The target is an FeS cluster biogenesis domain-containing protein from Paenibacillus, possibly just one domain of it. An antibody Fv is modelled against a site that combines strands near the N-terminus with a short helix and neighbouring loops.

Target sequence: MMIQLTEAAEQKLKGKLSNSPGVIRLIHDSEGCGCVMSAVPGLEIIEQPGENDVALDTKASYPIYMSRNHEVFFEEALMLDLNSSGLHFRLSSTGQTYSTNVKLVDRRLKA

Starting Fv: VH: DVQLQESGPSLVKPSQTLSLTCSVTGDSITSGRWSWIRKFPGNRLEYMGYVLYNGTAYYNPSLKSRISITRDTSKNQYYLDLNSVTTEDTATYYCANRNFRYWGQGTLVTVSA VL: DIVLTQSPATLSVTPGNSVSLSCRASQSVFEFFHWYQQKSHESPRLLIKFADVLLSGIPSRFSGSGSGTDFTLSINSVETEDFGMYFCQQRVINPYTFGGGTKLEIK

Computed backbone of the complex, before any changes:
Amino acid sequence: MMIQLTEAAEQKLKGKLSNSPGVIRLIHDSEGCGCVMSAVPGLEIIEQPGENDVALDTKASYPIYMSRNHEVFFEEALMLDLNSSGLHFRLSSTGQTYSTNVKLVDRRLKA
Amino acid sequence: DVQLQESGPSLVKPSQTLSLTCSVTGDSITSGRWSWIRKFPGNRLEYMGYVLYNGTAYYNPSLKSRISITRDTSKNQYYLDLNSVTTEDTATYYCANRNFRYWGQGTLVTVSA
Amino acid sequence: DIVLTQSPATLSVTPGNSVSLSCRASQSVFEFFHWYQQKSHESPRLLIKFADVLLSGIPSRFSGSGSGTDFTLSINSVETEDFGMYFCQQRVINPYTFGGGTKLEIK
Repeated sequence: MMIQLTEAAEQKLKGKLSNSPGVIRLIHDSEGCGCVMSAVPGLEIIEQPGENDVALDTKASYPIYMSRNHEVFFEEALMLDLNSSGLHFRLSSTGQTYSTNVKLVDRRLKA
Repeated sequence: DVQLQESGPSLVKPSQTLSLTCSVTGDSITSGRWSWIRKFPGNRLEYMGYVLYNGTAYYNPSLKSRISITRDTSKNQYYLDLNSVTTEDTATYYCANRNFRYWGQGTLVTVSA
Repeated sequence: DIVLTQSPATLSVTPGNSVSLSCRASQSVFEFFHWYQQKSHESPRLLIKFADVLLSGIPSRFSGSGSGTDFTLSINSVETEDFGMYFCQQRVINPYTFGGGTKLEIK
């Protein structure tokens, strides 16, 4: 599975990583109904990948992971951009837009 | 180190099923996409499809009625079945991992009466 | 299906000279585009991913460029070990497709 980031998206994520150790994780977040068809993508910053996390193939200067259980919910080639507001992200493929409001949550422990 | 190895018959008669095994060592097929590719005489490469760890598969539409890709996670193997073969299915068959970094050595399958 | 057209089909070169191989896509593949080398009796070897990212262990004389529809593989100062087939591949839309190949041979 591959992901291409626009320069804008890459710079925003790089800024959120700052000088602290961390990696990006793309998730398939359920809306609390347990219906995977209603789940939305999300982005997390985590300190290190877990045992079920697999690396996405990417040009980004930092690692990007996904849970292996979430691979079936996405097409093979993904594109990540900033959304029109510049506050959140747009995740798409050539065939669809998954979300224009992908939020980033930093899950790292505070120093 | 990851290694992939194709195995199966080198000769298949027309109308029969071509069946191949890819044995994977150095990595577990419990994650990612595991692919089959073939190379025809004349150097044309064709992507055939993949299987996921959970048995979900994608097939090239040109092969969809004839192809099946399955796996056995306990043996760390995945399989290609191509039904109703013709001489046009003569090719070298490769298995490869999801990022195409690692390929098997290839196995030539000739379809001939 | 996305058609990848490679040119030239055959390229004859004296070792030490530089060459460029072209691949053109029938529609944009963005940078989900990869280059492979295949020598006689070997399996394909991934050289460059995402148009311009050189894989570990590949000599620095190899480089890639392009995005969208037009892509180039360059080899500076070709060595005798570089002769063989070169294939481009798109992985943006299934089915993934390969170019018809360029044969790099000694002049």

Numbering runs sequentially along each chain. The site offers hydrophobic side chains (M2, V54, V72, M79), acids (D57, E71, E76) and bases (K59, R68). Every structure and binding effect here comes from computation, not measurement. Each trial is compared with the parent sequence, meaning the best design so far.

Q: Trial 1 makes the swaps heavy-chain R33T and light-chain F50Y. R33 forms a salt bridge with target E76 and a hydrogen bond to the F74 backbone, while F50 lies against target M2, D57, T58 and K59. What happens?

A: The variant is predicted to bind far worse and has no reliable pose. Threonine is short and uncharged, so losing the salt bridge is a plausible cause, though the tyrosine may share the blame.

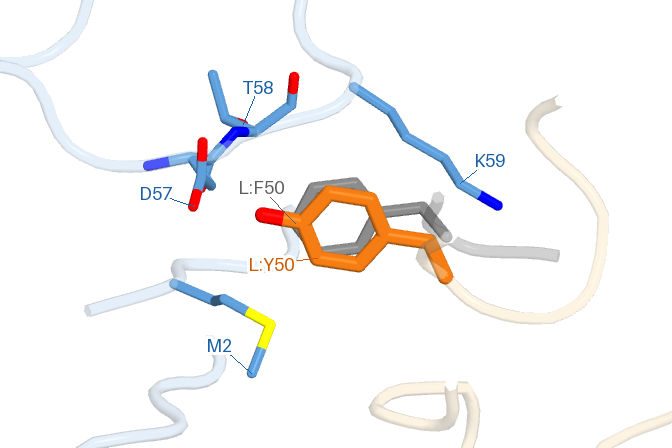
Light-chain F50Y by target M2, D57, T58 and K59, with the old side chain gray, the new one orange and target residues blue. Throughout, dashed lines are the polar contacts of just the one model drawn; the description keeps to bonds found in a majority of the models.

Q: Trial 2 combines heavy-chain L52H with light-chain V53F and Y96L. The old residues rest on target V72, K59 and E76, respectively. How does it compare?

A: It scores about level with the parent sequence. F53 still meets K59, H52 only grazes E71, and L96 loses steady contact. Heavy-chain R98 gains a salt bridge to E76, perhaps offsetting contacts lost by heavy-chain residues 31 to 33.

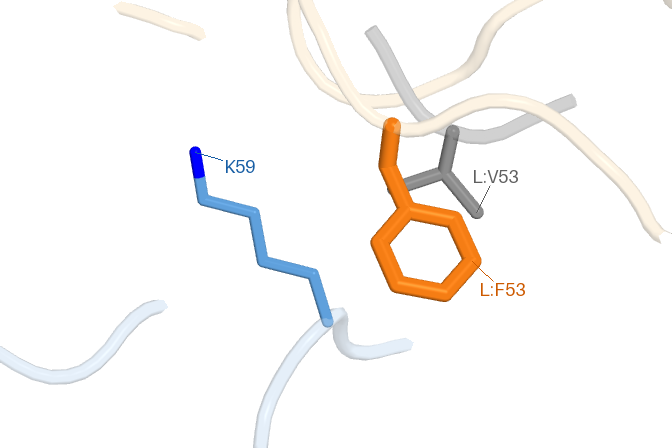
Light-chain V53F beside target K59.

Q: Light-chain E31 pairs with target K59 and hydrogen-bonds to Q4 through its backbone, and light-chain R91 touches target M2. What do E31L and R91W do in trial 3?

A: Predicted binding is much worse. L31 lies against Q4, and W91 against M2 and E76. Both swaps remove a charge near an oppositely charged target residue, and greasy contact apparently cannot compensate.

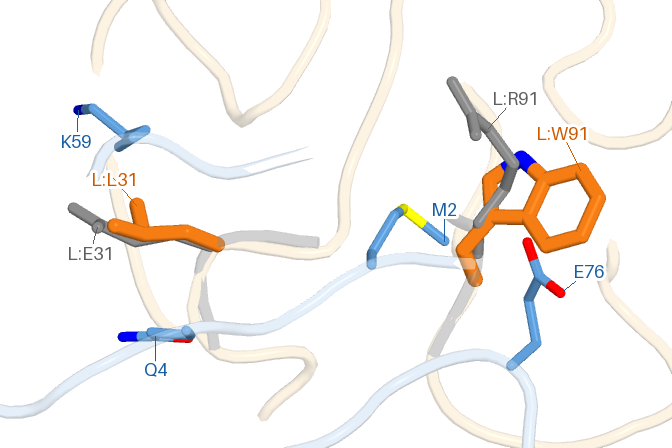
Light-chain R91W and E31L with target M2, Q4, K59 and E76.

Q: Trial 4 tries light-chain F30V, F50D and V53A. F30 covers target M79 and T94, F50 spans M2 and D57 to K59, and V53 touches K59. What follows?

A: The design scores far below the parent sequence, with no dependable placement. All three side chains shrink, but F50D is a natural suspect because it trades a broad ring for an acid near target D57.

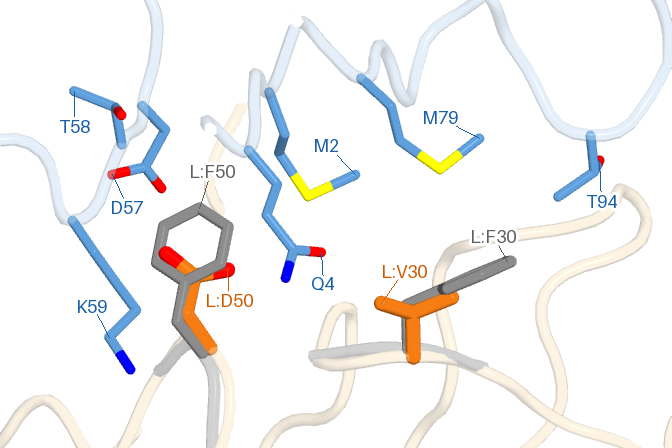
Light-chain F50D and F30V, overlaid on the parent's pose, with target M2, D57, K59, M79 and T94.

Q: Heavy-chain Y53 brushes target R68 and N69, and light-chain F32 sits on target M2, Q4, A77 and M79. How does trial 5 fare with Y53F and F32A?

A: It is predicted to bind much worse, and its pose is uncertain. Y53F removes only a hydroxyl, so the likelier cause is that alanine leaves a largely hydrophobic patch uncovered.

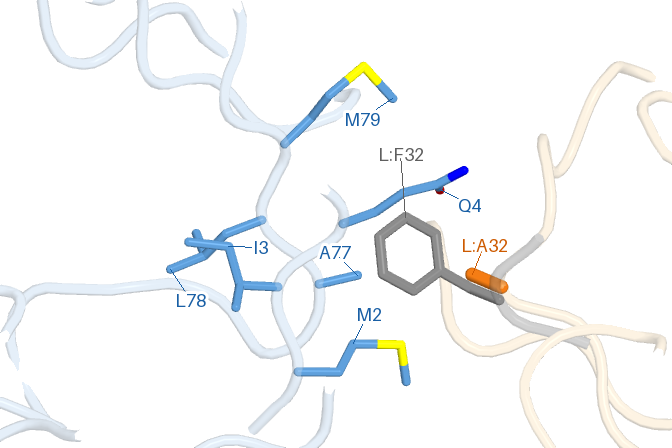
Light-chain F32A with target M2, Q4, A77 and M79.

Q: Trial 6 changes that light-chain position through F32I, alongside light-chain I93Y and heavy-chain S31W. I93 touches target T94, and S31 touches target R68. What is the result?

A: Predicted binding hardly moves. I32 keeps only M2, Y93 stays on T94, and W31 reaches V54 as well as R68. Isoleucine may retain enough hydrophobic bulk, or gains elsewhere, including a salt bridge from heavy-chain R33 to target E71, may hide a loss.

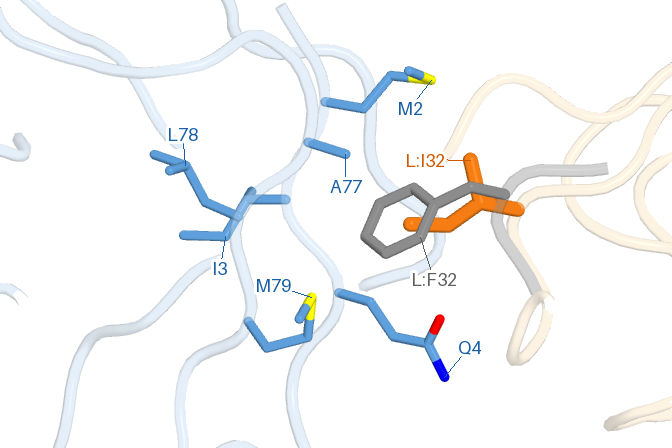
Light-chain F32I with target M2, Q4, A77 and M79.

Q: Heavy-chain G32 makes a backbone hydrogen bond to target E71, and heavy-chain Y53 skims R68 and N69. What comes of G32A and Y53L in trial 7?

A: The score is essentially unchanged. A32 only brushes E71, L53 has no lasting contact, and heavy-chain R98 gains a hydrogen bond to the target A55 backbone. The old contacts seem replaceable.

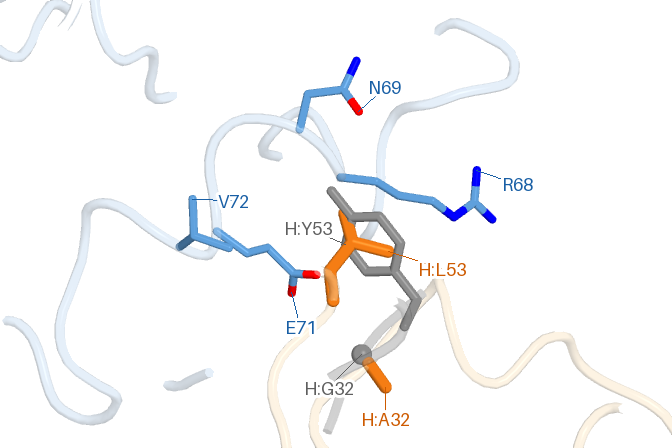
Heavy-chain G32A and Y53L near target R68, N69, E71 and V72.

Q: Trial 8 makes light-chain F30N and I93T. F30 lies on target M79 and T94, and I93 on T94. What is the effect?

A: The variant is predicted to bind better and becomes the parent sequence. N30 grazes Q4, M79 and T94, and T93 grazes T94. These lighter contacts do not explain the gain, although small polar residues may suit a partly exposed edge.

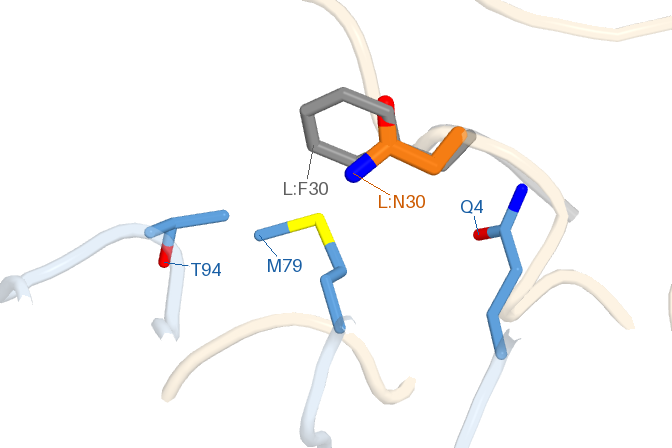
Light-chain F30N with target Q4, M79 and T94.

Q: Heavy-chain R33 engages target E76 and the F74 backbone, and light-chain framework K49 pairs with target D57. Where do R33L and K49I leave trial 9?

A: It lands far below the parent sequence, without a trustworthy pose. Neither hydrophobic replacement can form a salt bridge, which suggests that these target acids need polar partners.

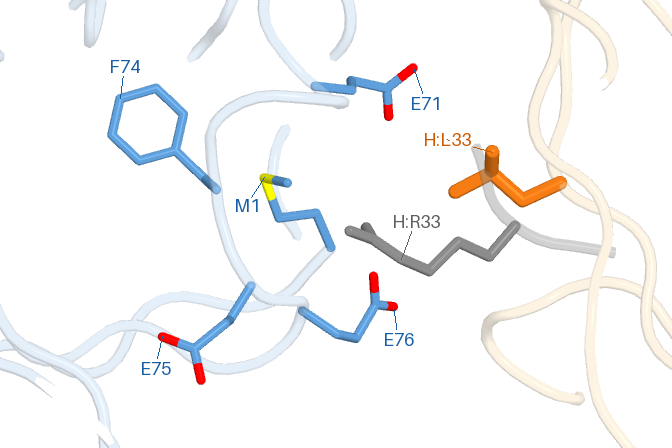
Heavy-chain R33L, overlaid on the parent's pose, near target E71, F74, E75 and E76.

Q: Trial 10 pairs heavy-chain R33Y with light-chain Y96F. Both old residues contact target E76, and R33 also bonds to the F74 backbone. How does it score?

A: It scores below the parent sequence. Both new rings touch E76, and Y33 hydrogen-bonds to it, but the salt bridge and F74 bond disappear. A neutral hydrogen bond probably replaces arginine only in part.

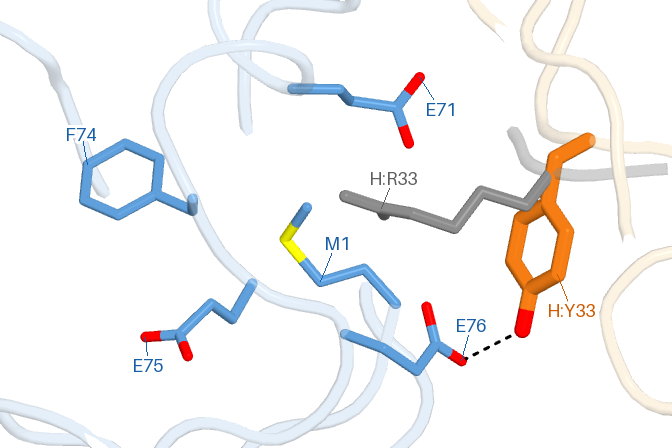
Heavy-chain R33Y near target E71, F74, E75 and E76.

Q: Trial 11 brings heavy-chain S31Y and light-chain E31D and N94L. S31 touches target R68, E31 pairs with target K59, and N94 has no steady contact. What happens?

A: Predicted binding is better, and all three swaps enter the parent sequence. Y31 covers V54 as well as R68, and D31 keeps the salt bridge while hydrogen-bonding to Q4. L94 stays off the target. The broader ring and the shorter acid could both help, despite a lost bond from heavy-chain T30 to R68.

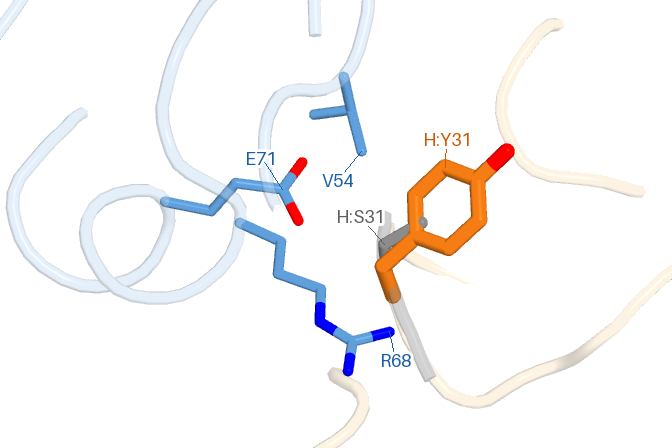
Heavy-chain S31Y with target V54, R68 and E71.

Q: Light-chain V92 just reaches target A77 and T94, while light-chain Y96 rests on target E76. What do V92I and Y96S do in trial 12?

A: This design scores above the parent sequence and replaces it. I92 settles against T94, while S96 makes no steady contact. Heavy-chain T30 regains R68, and heavy-chain Y31 adds contact with target N52 and a hydrogen bond to the E51 backbone. The pair may let the whole Fv seat more closely.

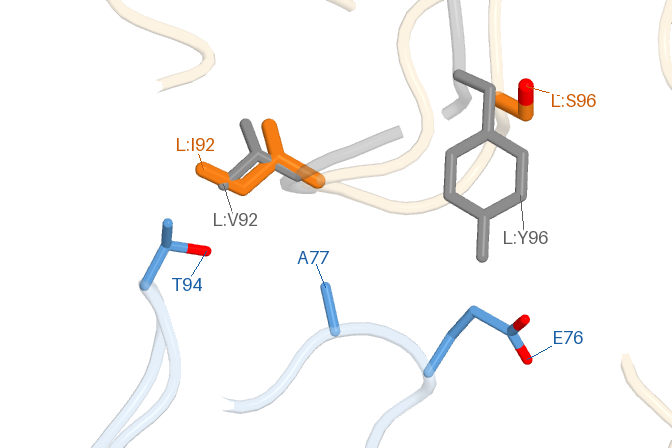
Light-chain V92I and Y96S with target E76, A77 and T94.

Q: Trial 13 tests light-chain F50L and D52Y. F50 now covers target M2, Q4 and D57 to K59, and D52 forms a salt bridge with K59. How does it fare?

A: It is predicted to bind far worse. L50 keeps its neighbours except Q4, while Y52 touches K59 without a charge to pair with it. Heavy-chain Y31 also loses E51 and N52. The missing salt bridge and the smaller surface at position 50 may both matter.

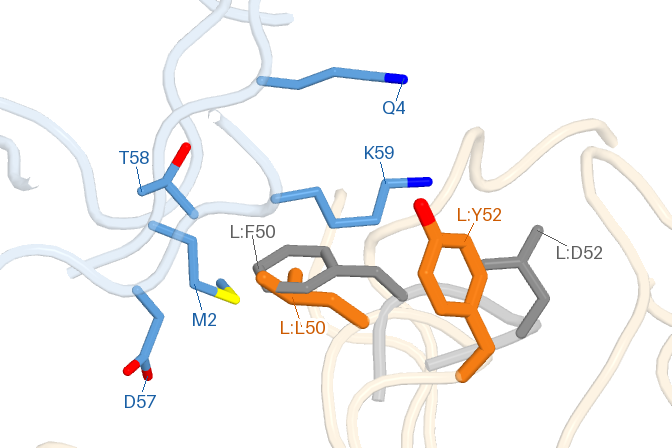
Light-chain F50L and D52Y with target M2, Q4, D57, T58 and K59.

Q: Trial 14 makes heavy-chain L52Y and F100Q, plus light-chain D31E. L52 sits on target V72, F100 has no steady contact, and D31 engages target Q4 and K59. What is the outcome?

A: The variant scores below the parent sequence. Y52 adds hydrogen bonds to E71 and the V72 backbone, and Q100 remains out of contact. E31 keeps K59 but loses Q4. Heavy-chain T30 loses R68 and Y31 loses E51 and N52, so the new bonds may come at the cost of overall fit.

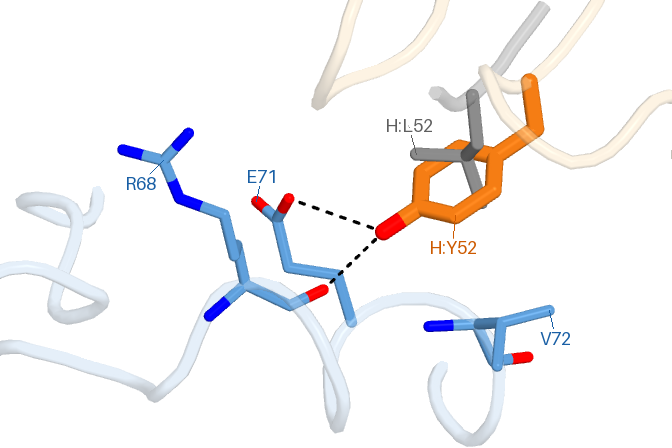
Heavy-chain L52Y with target R68, E71 and V72.

Q: Heavy-chain Y31 contacts target E51, N52, V54 and R68. Light-chain F50 spans M2, Q4 and D57 to K59, and light-chain T93 hydrogen-bonds to T94. What follows from Y31E, F50Y and T93K in trial 15?

A: Predicted binding is much worse, even though E31 forms a salt bridge with R68 and Y50 hydrogen-bonds to D57. E31 gives up E51 and N52, and K93 only skims T94. The new polar contacts may not repay the cost of shedding water, but no single swap can be blamed.

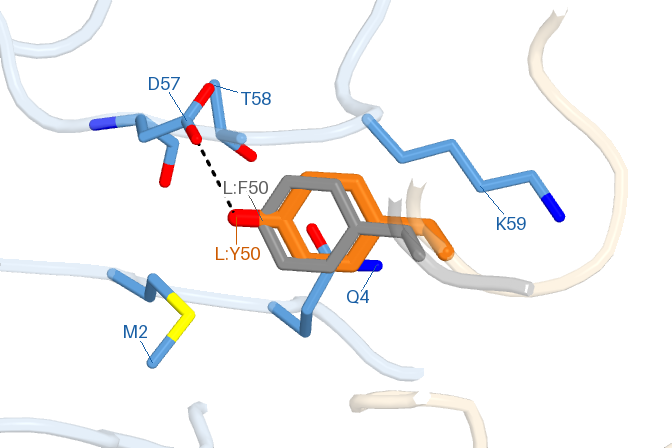
Light-chain F50Y with target M2, Q4, D57, T58 and K59.

Q: Trial 16 combines heavy-chain L52G and light-chain D52R. L52 touches target V72, and D52 pairs with target K59. How does it compare?

A: It falls far below the parent sequence. G52 loses steady contact, and R52 puts a positive charge close to K59. Repulsion in place of attraction, together with the lost packing on V72, is a likely explanation.

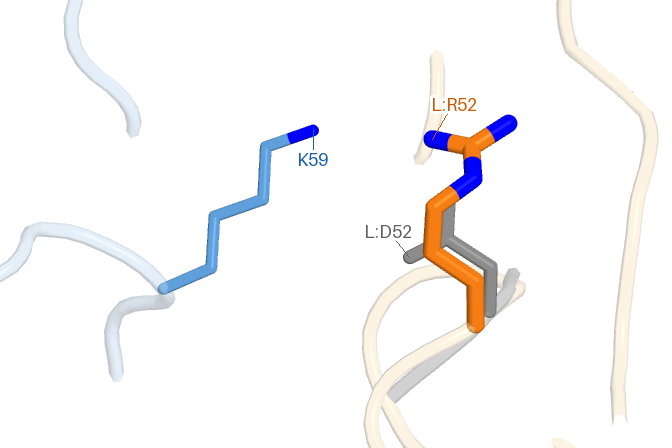
Light-chain D52R beside target K59.

Q: Light-chain K49 forms a salt bridge with target D57, and light-chain V53 lies against target K59. What do K49P and V53T do in trial 17?

A: The design is predicted to bind worse. P49 makes no steady contact, T53 only brushes K59, and heavy-chain T30 and Y31 lose some contacts. The missing salt bridge probably contributes, and proline may also strain the backbone.

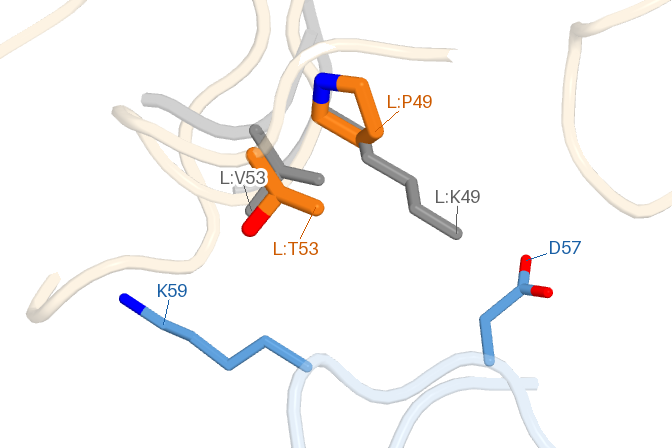
Light-chain V53T and K49P with target D57 and K59.

The best design is the one from trial 12. It carries heavy-chain S31Y and light-chain F30N, E31D, V92I, I93T, N94L and Y96S, and is predicted to bind far better than the start, with a confidently modelled interface.

Final Fv: VH: DVQLQESGPSLVKPSQTLSLTCSVTGDSITYGRWSWIRKFPGNRLEYMGYVLYNGTAYYNPSLKSRISITRDTSKNQYYLDLNSVTTEDTATYYCANRNFRYWGQGTLVTVSA VL: DIVLTQSPATLSVTPGNSVSLSCRASQSVNDFFHWYQQKSHESPRLLIKFADVLLSGIPSRFSGSGSGTDFTLSINSVETEDFGMYFCQQRITLPSTFGGGTKLEIK

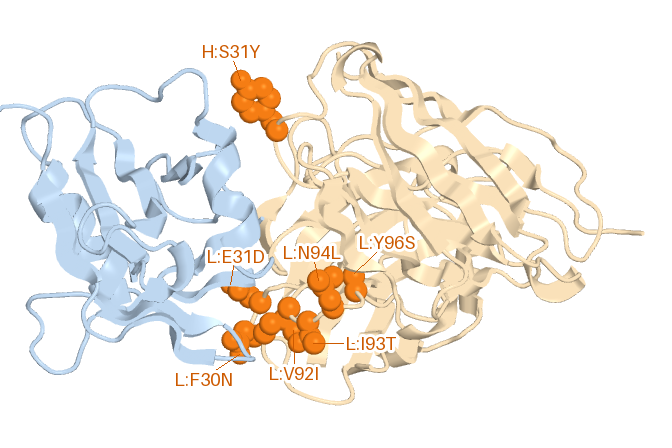
The final complex, with the target pale blue, the binder pale orange and side chains that differ from the start as orange spheres.

Because swaps always come in groups, the lessons for single positions are inferences. The predictions favor matched charges: arginine at heavy-chain 33 and light-chain 91 for target E76, lysine at light-chain 49 for D57, and aspartates at light-chain 31 and 52 for K59. They favor phenylalanine at light-chain 32 and 50 over the surface around target M2, tyrosine at heavy-chain 31 across V54 and R68, and leucine at heavy-chain 52 on V72. Near target T94 they favor isoleucine at light-chain 92 and small polar residues at 30 and 93, while light-chain 96 needs no ring.

The predictions argue against stripping those charges, placing a base beside K59, cutting light-chain 32 down to alanine or replacing light-chain F50, even with tyrosine. An added hydrogen bond or salt bridge is no assurance of a gain when other contacts are lost with it.